Client: The target is a single-stranded DNA-binding protein from Cyanophyceae.

Target sequence: MTWATVTVCGYVAAKPTIRHFERGTVLCSFPVYVNRRKTEGDEVPPLKFQVEIWGNQAETAMNLLDKGARTTVTGRLDEDHYTDKEGQPATALKIRFAEVLDYGVKPAEEPAPASA

Starting binder: GNRSHYADFDDAYDALTVIARLQDVIDSGGRNVPVNVPLDENGRREFDFRGLDLSDPRHRRRLRRFVRRRLRRLPRRFRESREMFEDILRQLSQ

Consultant: Every structure here is predicted, and each verdict on binding is computed from those structures rather than measured.

Client: What's the predicted effect of p.Glu80Val on binding?

Consultant: Negative. The binder's Glu80, in helix 3, hydrogen-bonds to the target's Thr25 and rests against it. Valine's side chain cannot make that bond, which may be why no reliable pose emerges.

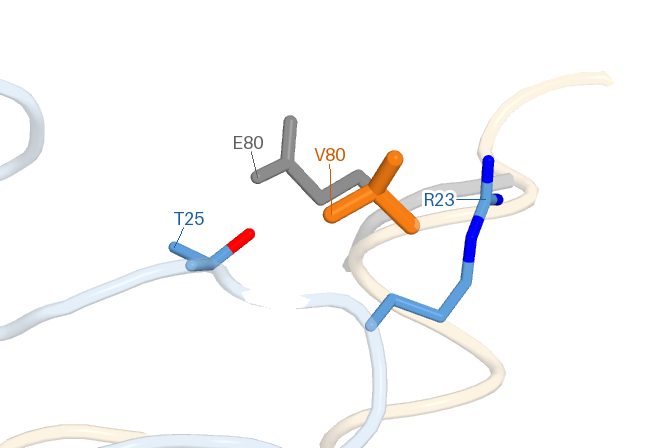
The p.Glu80Val site beside target Arg23 and Thr25, with the old side chain gray, the new one orange and target residues blue. The close-ups each come from a single predicted structure, whose polar contacts are dashed; only those that persist from model to model count as bonds in the text.

Client: If we make p.Asp10Trp and p.Glu80Arg, do we lose affinity?

Consultant: Yes, predicted affinity falls steeply. Asp10, in the binder's helix 1, touches target Met1. This variant adds bulk there and reverses the charge facing target Thr25. Its placement is uncertain, and either mutation could be responsible.

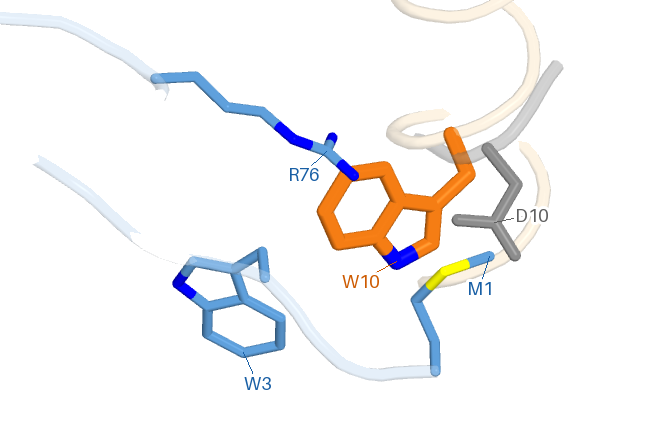
The p.Asp10Trp site with target Met1, Trp3 and Arg76.

Client: Does p.Glu80Ile with p.Asp87Arg represent an improvement?

Consultant: No, a large predicted regression, with no dependable pose. Binder Asp87, in helix 3, lies against target Phe21 and hydrogen-bonds to the backbone of Glu22. Arginine might suit that acidic neighbor, but any benefit is hidden in a variant that also removes the polar partner of target Thr25.

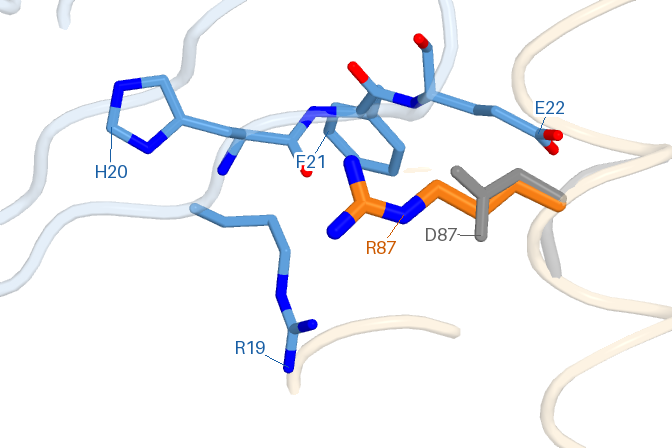
The p.Asp87Arg variant overlaid on the incumbent's pose, near target Phe21 and Glu22.

Client: What's the expected effect of p.Glu83Arg?

Consultant: Negative. The binder's Glu83, in helix 3, leans on target Arg23. Putting another positive charge there plausibly causes repulsion, though the modelled complex is too uncertain to show it.

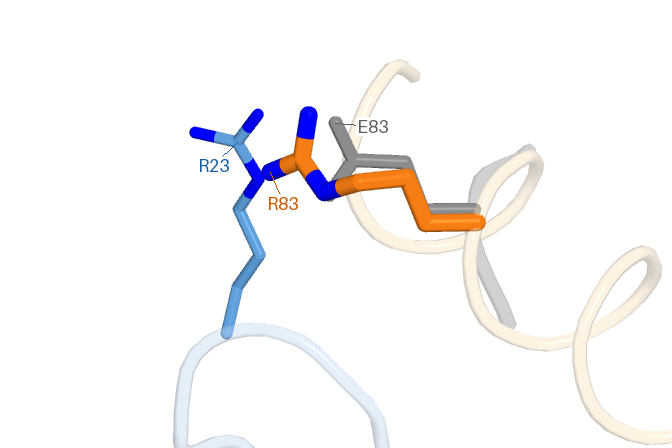
The p.Glu83Arg site with target Arg23.

Client: Do we lose affinity with p.Gln23Tyr, p.Asp27Gln, p.Asn36Ser and p.Glu80Thr together?

Consultant: Yes, by a wide margin in the prediction. In the incumbent, helix 1's Gln23 touches target Arg19, while Asp27 has no steady partner. Loop residue Asn36 bonds to the backbone of target Glu79 and sits against Asp80 and His81. With binder Glu80 also changed and no trustworthy pose, the blame cannot be assigned.

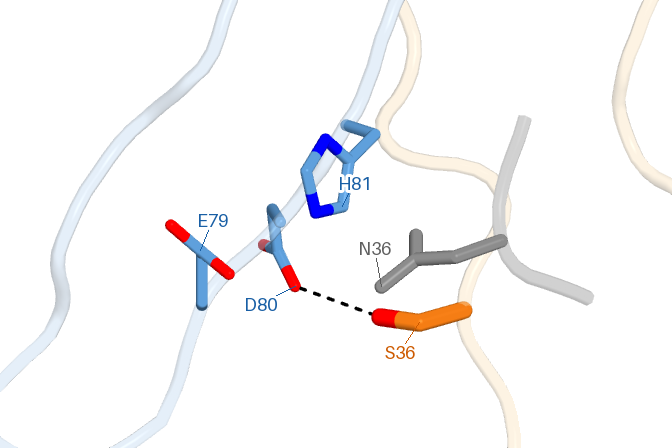
The p.Asn36Ser site with target Glu79, Asp80 and His81.

Client: Is the variant with p.Leu16Ile, p.Gln23Met, p.Glu83Gly and p.Met84Tyr an improvement?

Consultant: No, a severe computed regression, without a settled pose. Binder Leu16, in helix 1, meets target Trp54 and Phe97; Met84, in helix 3, nestles among target Phe21, Thr25 and Trp54. Reshaping both could spoil this largely hydrophobic fit, and glycine can weaken a helix, but no mutation is isolated.

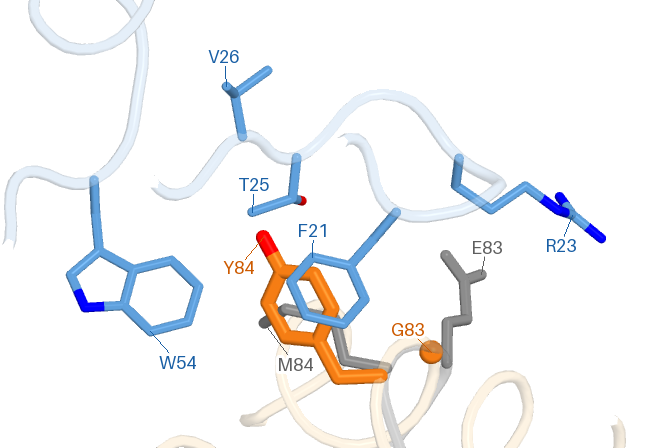
The variant carrying p.Met84Tyr and p.Glu83Gly overlaid on the incumbent's pose, near target Phe21, Arg23, Thr25 and Trp54.

Client: What's the predicted effect of p.Asn36Arg?

Consultant: Negative. The target is acidic here, yet arginine yields no convincing pose. Perhaps its long side chain fits poorly where compact asparagine reaches the backbone of target Glu79.

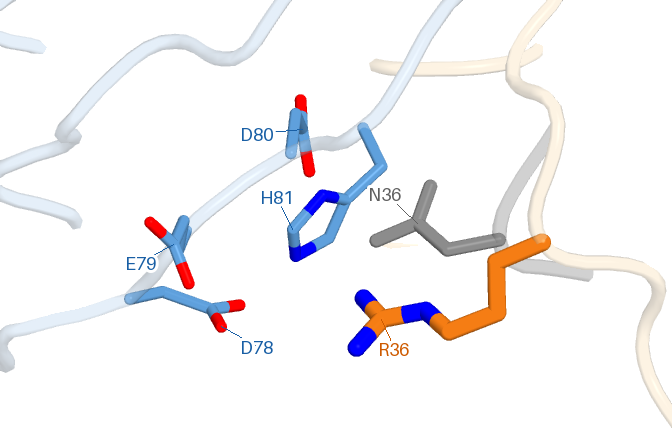
The p.Asn36Arg site with target Asp78, Glu79, Asp80 and His81.

Client: If we make p.Glu80Ser, do we lose affinity?

Consultant: No, predicted affinity is about the same. Serine keeps the hydrogen bond to target Thr25, suggesting that polarity matters more than charge here. Elsewhere, binder Arg31 reaches target Lys85, while Asn36 loses hold of target Glu79 and Asp80. The starting design remains the incumbent.

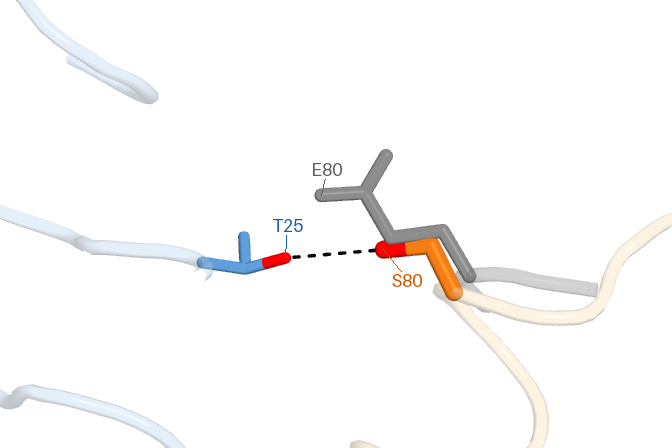
The p.Glu80Ser site with target Thr25.

Client: Does p.Glu80Asp with p.Asp87Asn improve binding?

Consultant: No; modelled binding is neither better nor worse. The shorter acid at 80 trades target Thr25 for a salt bridge with Arg23. Binder Asn87 stays against target Phe21 and sheds the repulsion with Glu22, but also the bond to its backbone, both of which pass to binder Glu83. Gains and losses seem to cancel, and the incumbent stays.

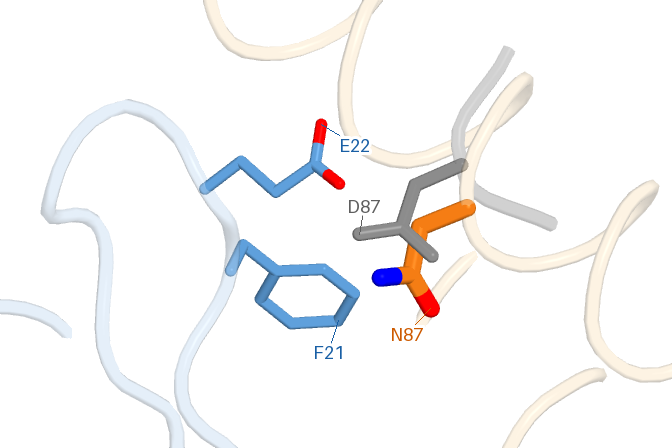
The p.Asp87Asn site with target Phe21 and Glu22.

Client: What's the computed effect of p.Phe9Leu with p.Asp10Pro?

Consultant: Negative, and the docking is uncertain. Binder Phe9 only grazes target Arg76, and Asp10 touches Met1. Proline lacks a backbone hydrogen-bond donor and might disturb helix 1, though the leucine could contribute too.

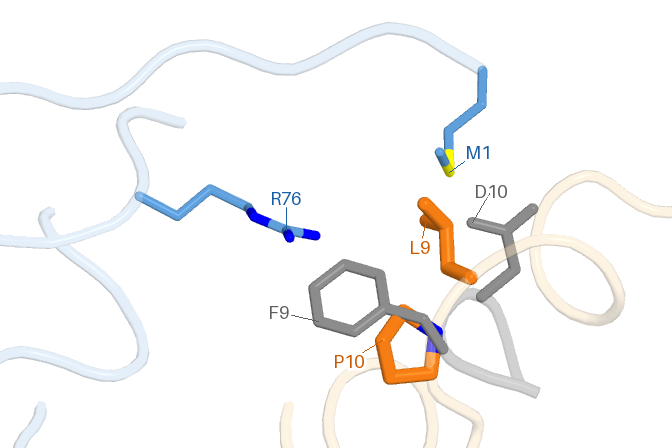
The p.Phe9Leu and p.Asp10Pro sites with target Met1 and Arg76.

Client: Does p.Arg21Ile cost us affinity?

Consultant: Yes, predicted affinity plunges, and no credible pose remains. Arg21, in the binder's helix 1, lies along target Asp80 and forms a salt bridge with it. That pairing apparently outweighs repulsion from target Arg96, and isoleucine has neither the charge nor the reach.

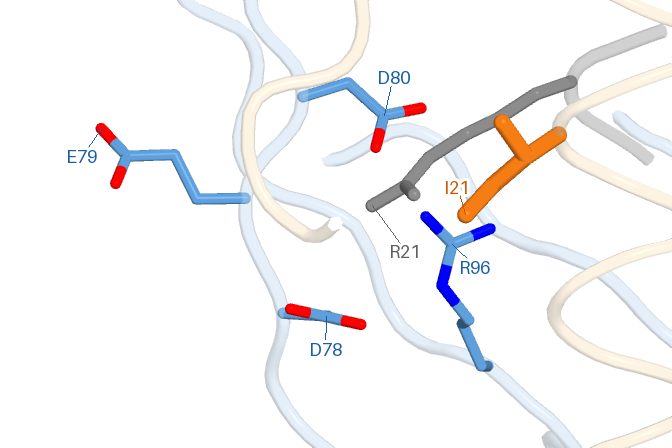
The p.Arg21Ile site with target Asp78, Asp80 and Arg96.

Client: Is p.Leu16Asp with p.Glu80Pro an improvement?

Consultant: No, a major predicted regression, with the binder's position unresolved. Aspartate puts a charge where leucine met target Trp54 and Phe97, while proline cannot bond to Thr25 and may distort helix 3. Either could do harm.

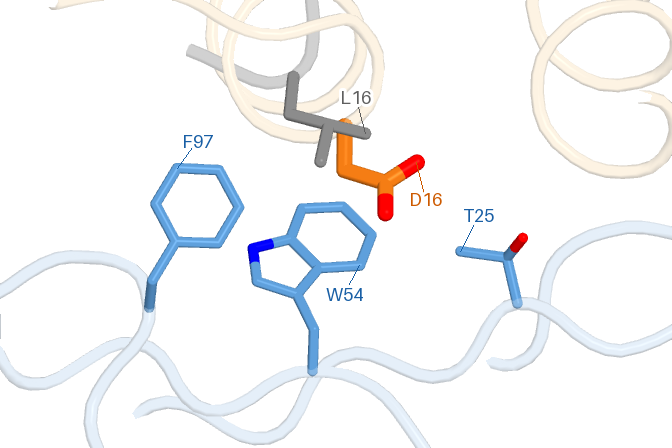
The p.Leu16Asp site with target Thr25, Trp54 and Phe97.

Client: What's the predicted effect of p.Pro34Leu?

Consultant: Positive. Proline in this binder loop only brushes target His81 and Tyr82, whereas leucine settles against Asp80. Binder Arg21 also gains a salt bridge to target Asp78. Longer reach and a freer backbone may help the loop fit this strand. This variant becomes the incumbent.

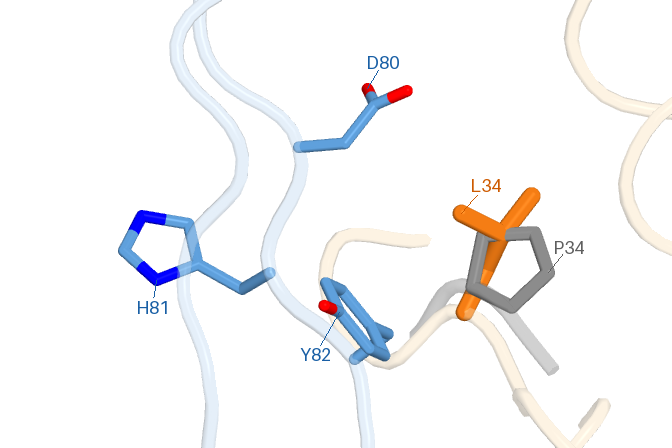
The p.Pro34Leu site with target Asp80, His81 and Tyr82.

Client: If we add p.Tyr13Leu and p.Gln23Trp, do we lose affinity?

Consultant: No, we're predicted to gain it, so both carry forward. In helix 1, Leu13 keeps tyrosine's contact with target Phe97 but gives up Arg76. Trp23 spans target Arg19 and Phe21, where glutamine met only Arg19. The broader nonpolar contact may offset losses, including binder Val33's backbone bond to target Thr83, but the mutations share the credit.

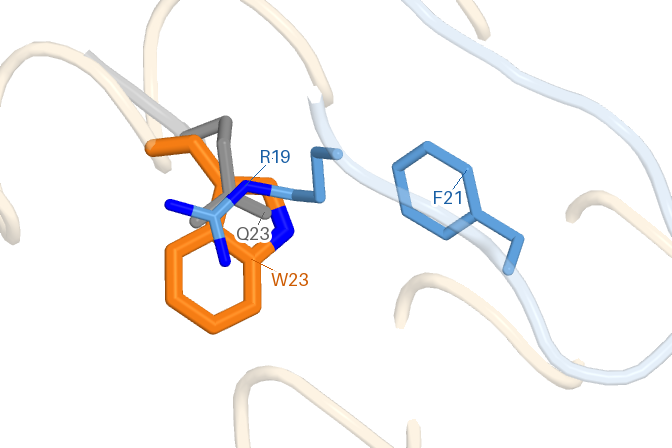
The p.Gln23Trp site with target Arg19 and Phe21.

Client: Does p.Trp23Val with p.Val33Gly represent an improvement?

Consultant: Yes, a predicted improvement, and the new incumbent. Val23 keeps target Arg19 and exchanges Phe21 for Leu27, so a large ring seems unnecessary. Gly33 restores the backbone bond to target Thr83, perhaps through greater flexibility. Binder Ile19 also reaches target Trp54, though Asp27 loses a salt bridge to target Arg19. Neither mutation is tested alone.

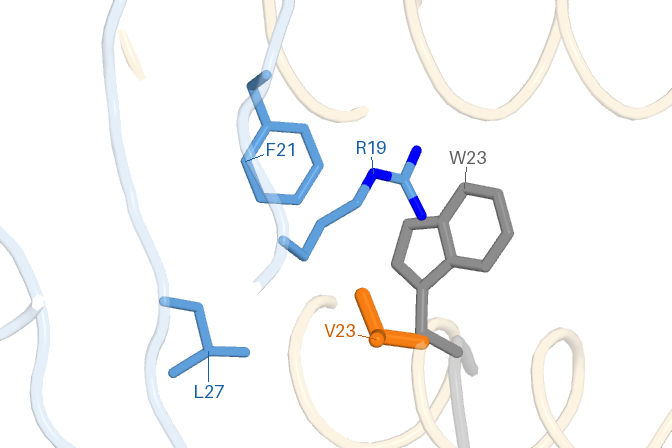
The p.Trp23Val site with target Arg19, Phe21 and Leu27.

Client: What's the expected effect of p.Asp24Tyr with p.Glu80Phe?

Consultant: Strongly negative, with no clear pose. Binder Asp24, in helix 1, forms a salt bridge with target Lys94 despite the nearby acids Glu52 and Asp80. Tyrosine cannot keep that bridge, nor phenylalanine the bond to target Thr25, so both are suspects.

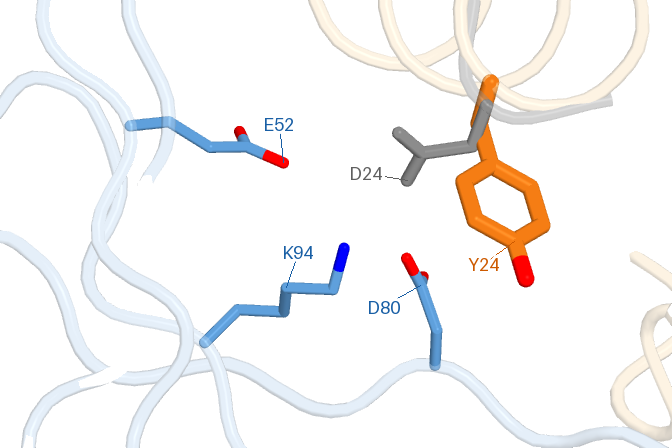
The p.Asp24Tyr variant overlaid on the incumbent's pose, near target Glu52, Asp80 and Lys94.

Client: Do we lose affinity with p.Val23Met and p.Asp87Tyr?

Consultant: Yes, predicted affinity drops sharply. Binder Val23 fits against target Arg19 and Leu27, and Asp87 against Phe21 and Glu22. Larger side chains could crowd this stretch, but position 23 has accommodated tryptophan, so size alone is a weak explanation. The pose is too doubtful to say more.

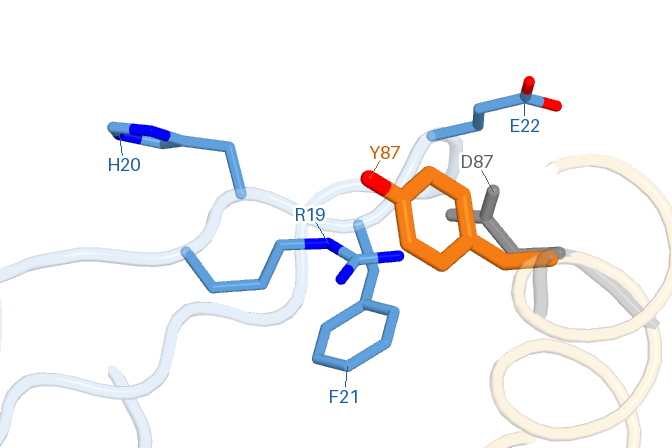
The p.Asp87Tyr variant overlaid on the incumbent's pose, near target Arg19, Phe21 and Glu22.

Client: Is p.Asp10Tyr an improvement?

Consultant: No, a predicted regression. Tyrosine touches target Met1 just as aspartate does, so the contacts don't explain the decline.

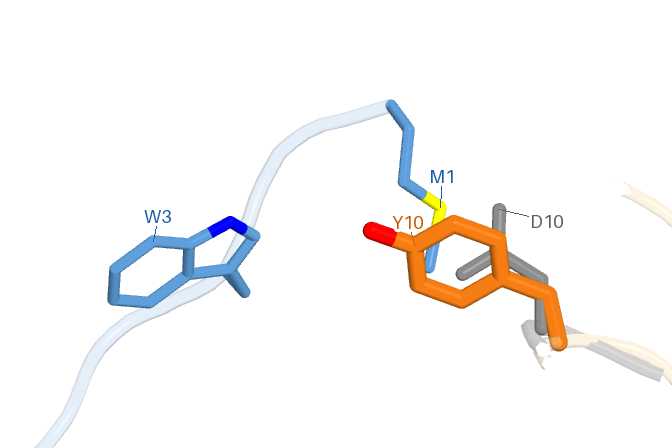
The p.Asp10Tyr site with target Met1 and Trp3.

Client: What's the predicted effect of p.Leu16Phe, p.Val35Ser, p.Glu83Phe and p.Gln91Leu together?

Consultant: Positive, and all are kept. Phe16 retains target Trp54 and Phe97, offering an aromatic partner. In the loop, Ser35 keeps valine's backbone pairing with target His81 and adds hydrogen bonds to the backbones of His81 and Tyr82. Phe83 rests on target Arg23 without glutamate's salt bridge. Leu91, in helix 3, gives up a hydrogen bond to target Arg19, while binder Asp27 regains its bridge there. The aromatic fit and new loop bonds plausibly help, but their shares are unknown.

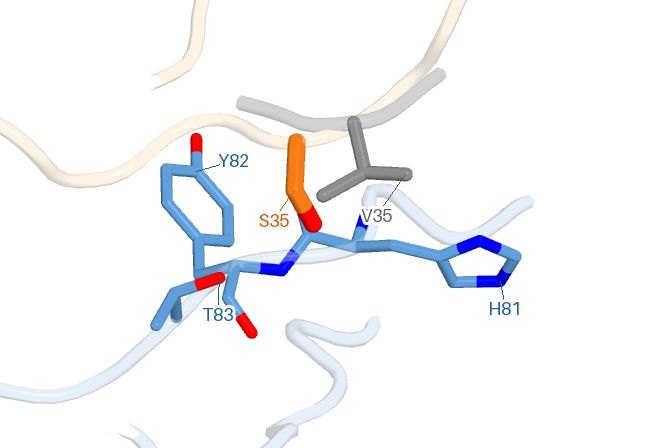
The p.Val35Ser site with target His81, Tyr82 and Thr83.

Client: Which design is best overall?

Consultant: That last variant, which has a confidently modelled interface and far better predicted binding than the start. It carries p.Tyr13Leu, p.Leu16Phe, p.Gln23Val, p.Val33Gly, p.Pro34Leu, p.Val35Ser, p.Glu83Phe and p.Gln91Leu.

Final sequence: GNRSHYADFDDALDAFTVIARLVDVIDSGGRNGLSNVPLDENGRREFDFRGLDLSDPRHRRRLRRFVRRRLRRLPRRFRESRFMFEDILRLLSQ

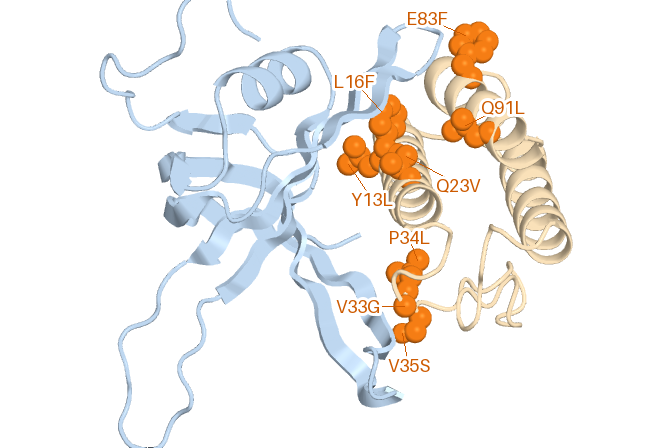
The final complex, with the target pale blue, the binder pale orange and side chains that differ from the start as orange spheres.

Client: What does this target want from a binder?

Consultant: The predictions favor nonpolar side chains at binder positions 13, 16, 19, 23 and 84, covering target Phe21, Leu27, Trp54 and Phe97. They also favor a loop that pairs with the target's backbone at His81 and Thr83, using Gly33, Leu34 and Ser35, followed by Asn36. Among the adopted mutations, only the leucine at 34 shows its benefit alone.

Around that core, they favor keeping binder Arg21 opposite target Asp80. The best design also pairs its Asp24, Asp27 and Arg90 with target Lys94, Arg19 and Glu22, respectively. Binder position 80 seems to suit glutamate or serine for bonding to target Thr25, with aspartate tolerated alongside Asn87.

On single-mutation evidence, the predictions argue against tyrosine at binder position 10, isoleucine at 21, valine at 80, and arginine at 36 or 83. Helical prolines, a charge at 16 and bulky residues at 24 or 87 also look unfavorable, though they appear only in combination with other mutations.